Antibody variants against a methionine–tRNA ligase domain

The target was the tRNA-binding domain of cytoplasmic methionine–tRNA ligase from Arabidopsis thaliana.

Target sequence: TMARLDIRVGKIVKAEKHPKADALYVEEIDVGGGEIRTVVSGLVKYIPLEEMQNRMVCVLCNLKPAKMRDIVSQAMVLAASSSDGSKVELVEPPKTANIGERVT

Starting Fv, numbered sequentially along each chain: VH: QVQLVQSGAEVKKPGASVKVSCKASGYWFQMYNMHWVRQAPGQGLEWMGYIDTFFGTVKYNEKFKGKATMTSDTSASTAYMELSSLRSDDTAVYYCARSFHELRDMDYWGQGTTVTVSS VL: DIVMTQSPSTLSASVGDRVTITCKASQSIDDFLAWYQQKPGKAPKLLISDATYLESGVPSRFSGSGSGTEFTLTISSLQPDDFATYFCQQMYLNPFTFGQGTKLEIK

A model of the two together, with the target as the first chain:
């Protein structure tokens, strides 16, 4: 049986610009159970830094870590773009969801 | 080692269809979108669209909507592009190329698949 | 569609020369621009992203500059391996269009 995707509700507890890449953020995301993951995302051009802080997000947690411009990303934050590419927004979990909750 | 290996060259008659495959290895398939780019003989590059391999949704260049159909098979780490109702001006090399989710820079490309349409 | 116009279409140069290739967008694309190198019979290779960011493994003689509508790729001291066709691509709005290419030939 294929392994199921592990998507969890997470909270961005700290975001900052990537020191080596103008288009990337580095986020620390609480994925539940006291587990904080470092995540690199390509959202700088679409979402202001202040709007990244303390955001509730959907996090794909069962990826192999990947190095992104010298920083290891331990998950992927989910985002959706408009059809013409002009807007990119974070996928938001339901208002009632708790950090660490599996998205099914 | 990241690899994108495309299916072999195809020769088709006008009106036929062709399905090109792009098998990925060496990275997590669903972390990257898969783009398709064509290059007609002696011509430049033309972006055709990409598939979000996580959601399965496609962003087409409007020019190719109805001509190209992009799909993926996560279990096989393979992206596909099918071209329908082939015409002689569909003769080109077709490349797959990946980009990290949210980014659009195509950091790794397949070797290309030559599709020749002739009567 | 955003039209990307490269100049020159063909450039002849000698090893050691400083070479500049220009890409002009029909509207502002901020810094959503990439440069690719393509050799005959091969797939393109990403050199520069975000107009100025040199990709890992690309020699430091390559550099990119510009924002808005006008962008340049510079090779500070041309090497034999650099004879190729160069493409810019905007990634600002769908369709993500390429320039028509600049063929860099040995003089």
């Amino acid at each position: 049986t294929m392994a199921r995707l592990d998507i969890r509700v997470g909270k961005i507890v700290k975001a900052e610009k990537h020191p080596k890449a103008d288009a990337l953020y580095v986020e620390e995301i609480d994925v539940g159970g006291g587990e904080i993951r470092t995540v690199v995302s390509g959202l700088v051009k679409y979402i202001p830094l202040e709007e990244m802080q303390n955001r509730m997000v959907c996090v794909l947690c069962n990826l192999k870590p990947a190095k992104m411009r010298d920083i290891v990303s331990q998950a992927m934050v989910l985002a959706a773009s408009s059809s013409d590419g002009s807007k990119v927004e974070l996928v938001e979990p339901p208002k009632t969801a708790n950090i660490g909750e599996r998205v099914t | 080692q990241v690899q994108l290996v495309q299916s072999g060259a195809e020769v088709k008659k006008p009106g036929a269809s062709v399905k090109v495959s792009c098998k990925a290895s060496g990275y997590w398939f669903q972390m990257y979108n898969m783009h398709w780019v064509r290059q007609a003989p002696g011509q430049g590059l033309e972006w055709m669209g990409y598939i979000d391999t996580f959601f399965g949704t496609v962003k087409y260049n409007e020019k190719f909507k109805g001509k190209a159909t992009m799909t993926s098979d996560t279990s096989a780490s393979t992206a596909y592009m099918e071209l329908s109702s082939l015409r002689s001006d569909d003769t080109a090399v077709y490349y797959c190329a990946r980009s990290f989710h949210e980014l659009r820079d195509m950091d790794y490309w397949g070797q290309g698949t030559t599709v020749t349409v002739s009567s | 569609d955003i039209v990307m116009t490269q100049s020159p279409s063909t450039l002849s140069a000698s090893v050691g020369d400083r070479v500049t290739i220009t890409c002009k967008a029909s509207q502002s694309i901020d810094d959503f621009l990439a440069w690719y190198q393509q050799k005959p019979g091969k797939a393109p290779k990403l050199l520069i992203s975000d107009a100025t960011y040199l990709e890992s493994g690309v020699p430091s003689r390559f550099s990119g500059s510009g924002s808005g509508t006008e962008f340049t790729l510079t090779i500070s001291s041309l090497q034999p391996d650099d004879f190729a066709t160069y493409f810019c691509q905007q990634m600002y709005l769908n369709p993500f269009t390429f320039g028509q290419g600049t063929k860099l030939e040995i003089k």

None of these antibodies was made or assayed, and all structures and binding outcomes were computed.

Candidate 1 carried VH Trp28→Glu. My reading of the prediction was that it strengthened binding greatly. The tryptophan, in CDR-H1, had rested against target Leu63. Glutamate kept that contact, reached target Lys64 and hydrogen-bonded to its backbone, while VH Glu102 gained a bond to the backbone of target Gly42. A hydrogen-bond acceptor seemed to suit this spot better than a bulky ring. This candidate became the reference.

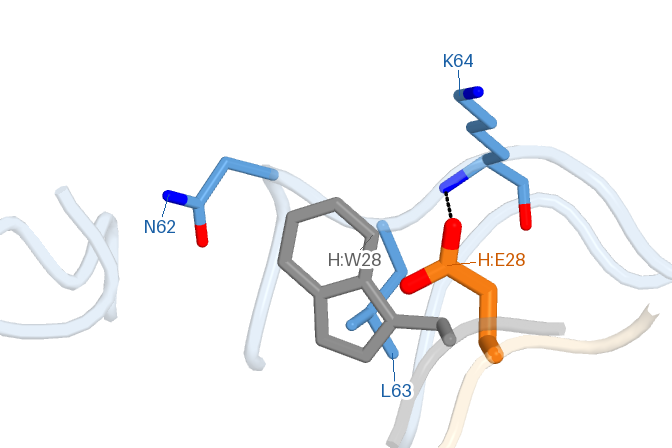
VH Trp28→Glu beside target Asn62, Leu63 and Lys64, with the old side chain gray, the new one orange and target residues blue. These views use one predicted model apiece and draw its polar contacts as dashes; only those that persist from model to model count as bonds in the text.

Candidate 2 carried VH Phe100→Met + VL Tyr53→Phe. Per the model, binding fell far below the reference. In CDR-H3, methionine held on to target Leu24 and Met68 but lost the ring's contacts with Val40 and Ser41. In CDR-L2, phenylalanine lay against target Lys20, Ala21 and Arg69, without the hydrogen bond that tyrosine had made to the Lys20 backbone. Either loss could have mattered, and neither mutation was kept.

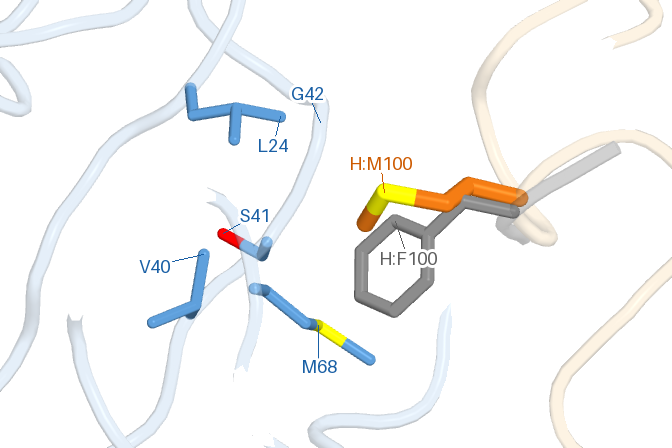
VH Phe100→Met with target Leu24, Val40, Ser41 and Met68.

Candidate 3 carried VH Glu28→Phe + VH Leu103→Tyr. Predicted affinity turned out far lower than that of the reference. Glu28 had been bonded to the backbone of target Lys64, and Leu103, in CDR-H3, had touched target Leu24 and Gly42. The variant could not be placed reliably on the target, so there were no new contacts to interpret. The reference stood.

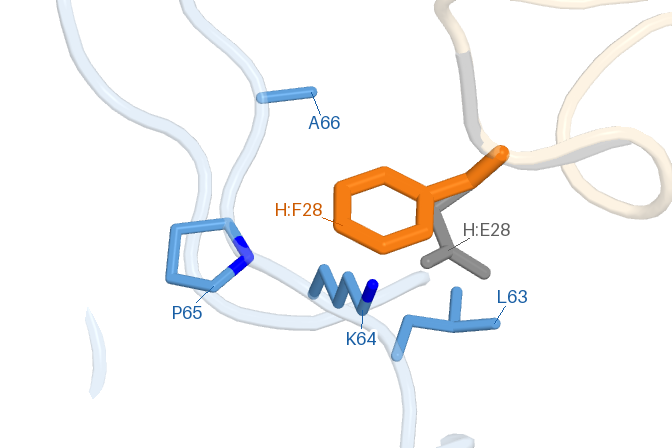
VH Glu28→Phe, laid onto the reference pose, near target Leu63, Lys64, Pro65 and Ala66.

Candidate 4 carried VH Glu102→Ala. Introducing it sharply lowered the computed affinity. This CDR-H3 glutamate had hydrogen-bonded to the backbone of target Gly42 and lain along Gly42, Leu43 and Ala79. A methyl group offers neither that reach nor a polar tip, but the modelled complex was too uncertain to confirm this explanation. The mutation was set aside.

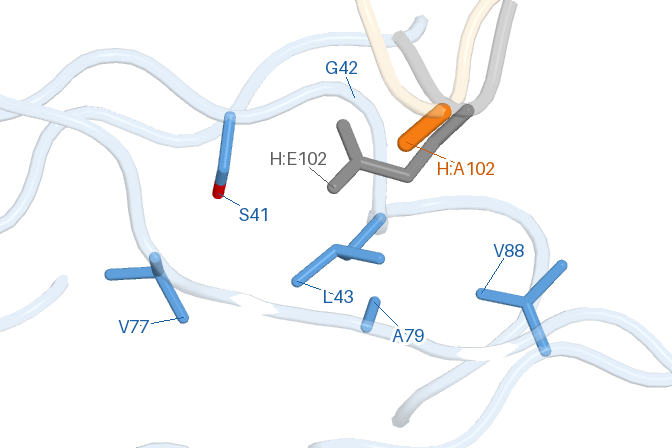
VH Glu102→Ala with target Gly42, Leu43, Ala79 and Val88.

Candidate 5 carried VH Phe54→Ile + VL Met91→Thr. Going by the prediction, the pair strengthened binding. In CDR-H2, isoleucine retained target Leu5, Leu60 and Met76 and gave up Leu78. Neighbouring VH Phe55 now met target Leu5, VH Gln30 met target Leu63, and VL Tyr92 met target Ser86. VL position 91 had no lasting contact with the target before or after. The smaller isoleucine may have let its neighbour share the hydrophobic patch, though an indirect effect of the threonine was also possible. Both mutations entered the reference.

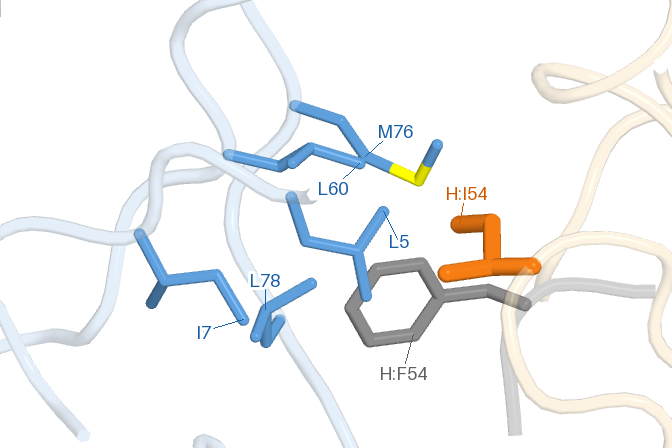
VH Phe54→Ile among target Leu5, Ile7, Leu60, Met76 and Leu78.

Candidate 6 carried VH Phe100→Leu. Per the model, binding moved downward from the reference. Phenylalanine had spanned target Leu24, Val40, Ser41 and Met68, whereas leucine reached only Met68. VH Met31 also picked up target Met68, but VH Phe55 lost target Leu5. As with methionine earlier, a nonpolar side chain apparently could not cover this surface without the broad ring. Phe100 stayed.

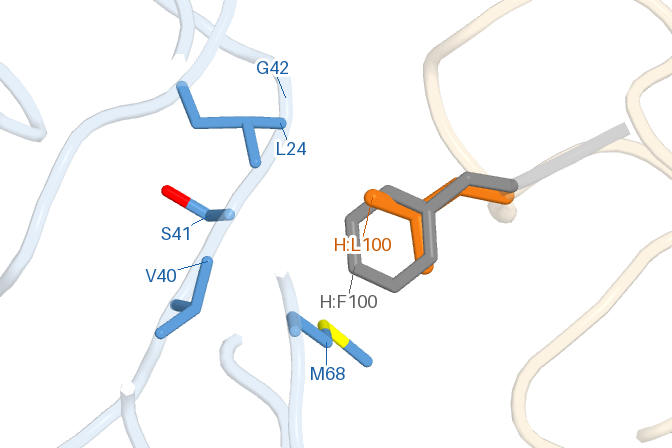
VH Phe100→Leu with target Leu24, Val40, Ser41 and Met68.

Candidate 7 carried VH Glu102→Ala, this time on the reference containing VH Ile54 and VL Thr91. Predicted affinity turned out higher. Alanine gave up the glutamate's contacts with target Gly42 and Leu43 and touched Val88 instead. Adjacent VH His101 took over the contact with target Gly42 and the hydrogen bond to its backbone, so a small residue may have given the histidine room to settle. The contrast with candidate 4 suggested that the effect depended on one or both of the intervening mutations. This became the reference.

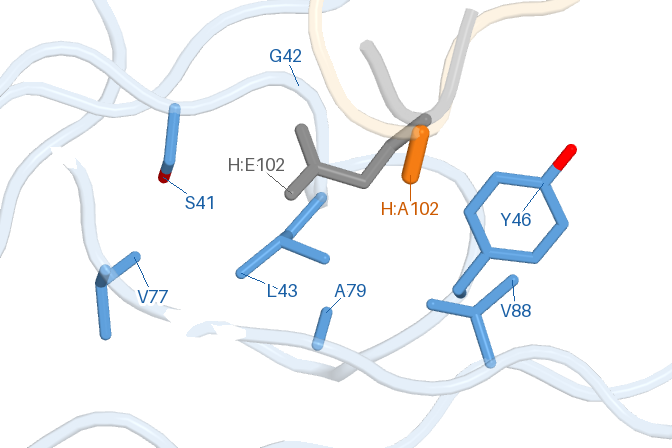
VH Glu102→Ala with target Gly42, Leu43, Tyr46 and Val88.

Candidate 8 carried VH Glu28→Asp + VL Asn94→Phe. Introducing the pair lowered the predicted affinity. Aspartate preserved the contact with target Leu63 and the bond to the Lys64 backbone. In CDR-L3, phenylalanine kept the main-chain hydrogen bond with target Asp84 and spread onto Ser81 and Gly85. VH Lys59 gained a bond to the backbone of target Ser83, while VH His101 sat less closely against target Gly42. With so much retained or added, the contacts did not explain the decline. Both mutations were dropped.

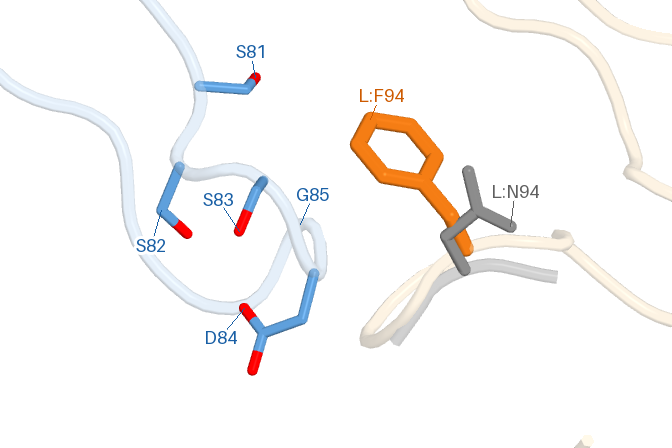
VL Asn94→Phe beside target residues Ser81 to Gly85.

Candidate 9 carried VH His101→Thr. I took from the prediction that it weakened binding. Histidine had touched target Ser41, Gly42, Leu43 and Met76 and hydrogen-bonded to the backbones of Gly42 and Val77. Threonine kept only Met76. Nearby, VH Ala102 lost target Val88 and VH Arg104 lost its bond to target Ser81. Although polar, threonine was probably too short to bridge the backbone segments that an imidazole ring could reach. His101 was retained.

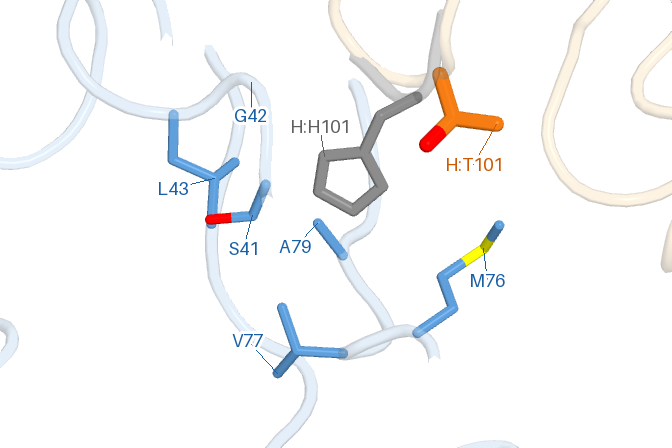
VH His101→Thr with target Ser41, Gly42, Leu43, Met76 and Val77.

Candidate 10 carried VH Met31→Gln. Per the model, binding dropped steeply relative to the reference. This CDR-H1 methionine had nestled among target Leu63, Ala66 and Met76, and glutamine lost Ala66. VH Ala102 gained target Gly42, but VH Phe55 lost target Ile7, and VH His101 lost target Ser41 and its bond to Gly42. The two side chains are similar in length, so placing an amide in nonpolar surroundings was the likely cost. The reference was unchanged.

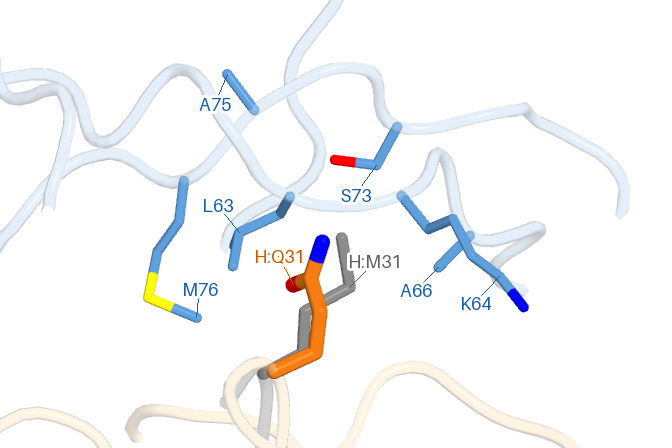
VH Met31→Gln with target Leu63, Ala66 and Met76.

Candidate 11 carried VH Met31→Leu + VL Tyr53→Phe. Computed affinity came out lower. Leucine, like glutamine, missed target Ala66, and VH His101 lost its hold on target Ser41 and Gly42. The new phenylalanine lay against target Lys20, Ala21, Asp22 and Arg69, but lacked tyrosine's hydrogen bonds to the Lys20 backbone and to Arg69. Leucine's shorter reach and the missing hydroxyl were both plausible causes. Neither mutation was carried forward.

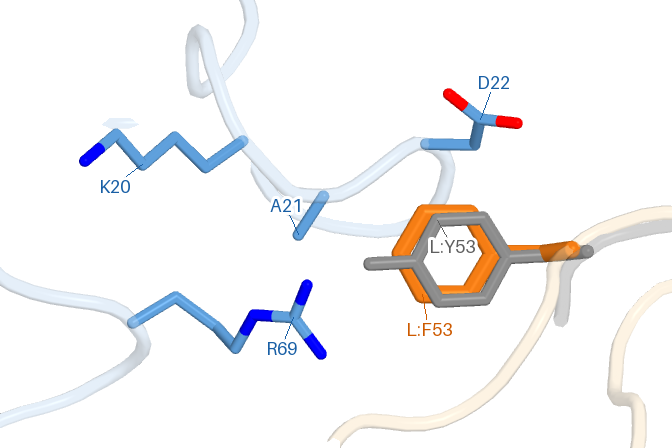
VL Tyr53→Phe with target Lys20, Ala21, Asp22 and Arg69.

Candidate 12 carried VH Leu103→Phe. Putting the ring into CDR-H3 reduced the modelled affinity. It kept leucine's contacts with target Ala23 and Gly42 and added Leu24, and VH Ala102 gained target Tyr46. However, VH Phe100 drew away from target Val40, VH His101 from target Gly42, and VL Tyr53 from target Asp22. The extra bulk seemed to fit at its neighbours' expense, and Leu103 stayed.

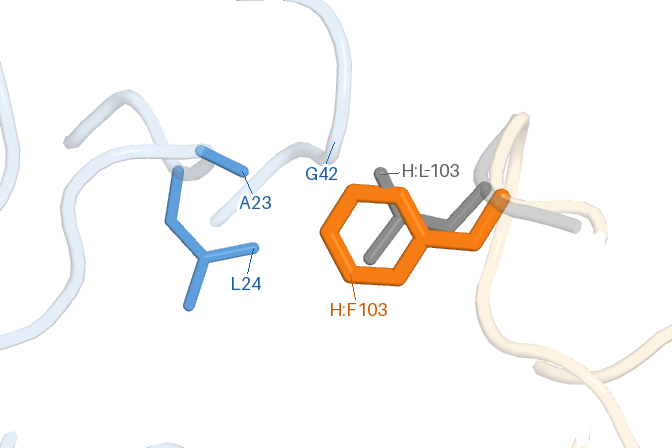
VH Leu103→Phe with target Ala23, Leu24 and Gly42.

Candidate 13 carried VH Met31→Trp + VL Phe32→Tyr. My reading of the prediction was that the pair weakened binding greatly. Tryptophan kept methionine's partners, added target Ser73 and Ala75, and bonded to the Lys64 backbone, while VH Glu28 lost its own bond there. In CDR-L1, tyrosine gained a bond to the backbone of target Lys45 but lost Tyr46. VH Phe55 and VH Phe100 also lost target Ile7 and Val40, respectively. The new contacts may have displaced more useful ones, though neither mutation could be singled out. The reference stood.

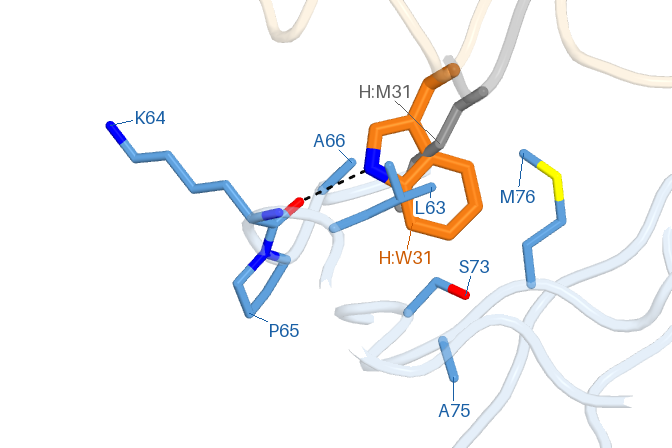
VH Met31→Trp with target Leu63, Lys64, Ala66, Ser73, Ala75 and Met76.

Candidate 14 carried VH Glu28→Met. Per the model, binding moved far below the reference. Methionine touched target Leu63 and Lys64 but made no hydrogen bond to the Lys64 backbone. VH His101 traded its backbone bond at target Gly42 for one at Ala79 and lost Ser41, and VH Phe55 lost target Ile7. A flexible chain of similar length apparently could not replace the carboxylate. The mutation was not kept.

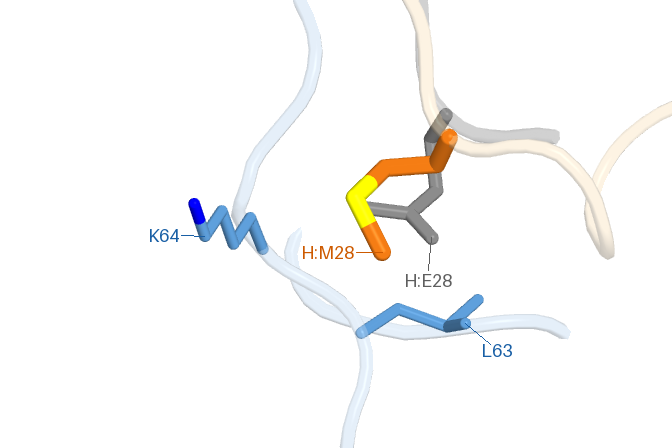
VH Glu28→Met beside target Leu63 and Lys64.

Candidate 15 carried VH Glu28→Phe alone. Predicted affinity turned out far lower. The ring touched only target Leu63, the bond to the Lys64 backbone disappeared, and VH His101 and VH Phe55 changed partners as in candidate 14. Tryptophan, methionine and phenylalanine had all lacked that bond and all fared much worse than glutamate, which pointed to a need for a polar anchor here. Glu28 stayed.

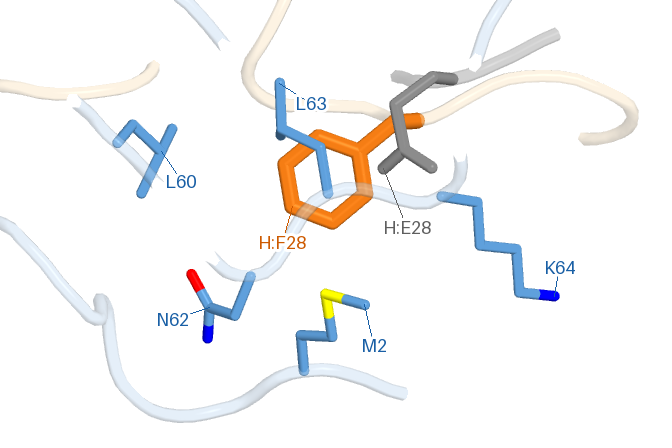
VH Glu28→Phe with target Leu60, Asn62, Leu63 and Lys64.

The best design overall was candidate 7, which differed from the start by VH Trp28→Glu + VH Phe54→Ile + VH Glu102→Ala + VL Met91→Thr. It was predicted to bind far better than the starting Fv, and its interface was modelled with confidence.

Final sequence: VH: QVQLVQSGAEVKKPGASVKVSCKASGYEFQMYNMHWVRQAPGQGLEWMGYIDTIFGTVKYNEKFKGKATMTSDTSASTAYMELSSLRSDDTAVYYCARSFHALRDMDYWGQGTTVTVSS VL: DIVMTQSPSTLSASVGDRVTITCKASQSIDDFLAWYQQKPGKAPKLLISDATYLESGVPSRFSGSGSGTEFTLTISSLQPDDFATYFCQQTYLNPFTFGQGTKLEIK

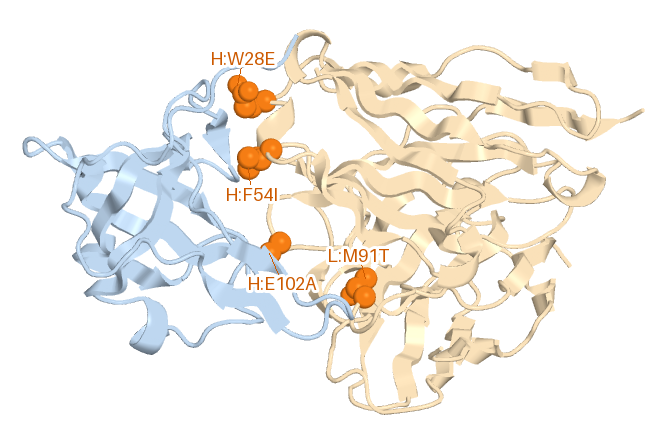
The whole final complex, with the target pale blue, the binder pale orange and the side chains that differ from the start as orange spheres.

For this target, the predictions favored a CDR-H1 with glutamate at VH 28, bonded to the backbone of target Lys64, and methionine at VH 31, reaching among target Leu63, Ala66 and Met76. In CDR-H2 they favored nonpolar VH Ile54 and Phe55 over target Leu5, Ile7, Leu60 and Leu78, although the isoleucine was never separated from VL Thr91. In CDR-H3 they favored an aromatic ring at VH 100 across target Leu24, Val40, Ser41 and Met68, histidine at VH 101 bridging the backbones of target Gly42 and Val77, and a moderately sized leucine at VH 103. Alanine at VH 102 helped only once VH Ile54 and VL Thr91 were present.

Polar contacts completed the modelled interface. VL Asp31 and Asp50 formed salt bridges with target Lys45, VL Glu55 paired with target Arg69, and VH Arg104 bonded to target Tyr46, Ser81 and Gly85, though none of these positions was varied. VL Phe32, Tyr53 and Asn94 were changed only within pairs that fared worse, so the case for keeping each was tentative.

The predictions argued against nonpolar residues at VH 28, glutamine at VH 31, loss of the rings at VH 100 and 101, and added bulk at VH 103. Larger side chains often touched more of the target while predicted binding fell, so a mutation was best judged together with what its neighbours gained or lost.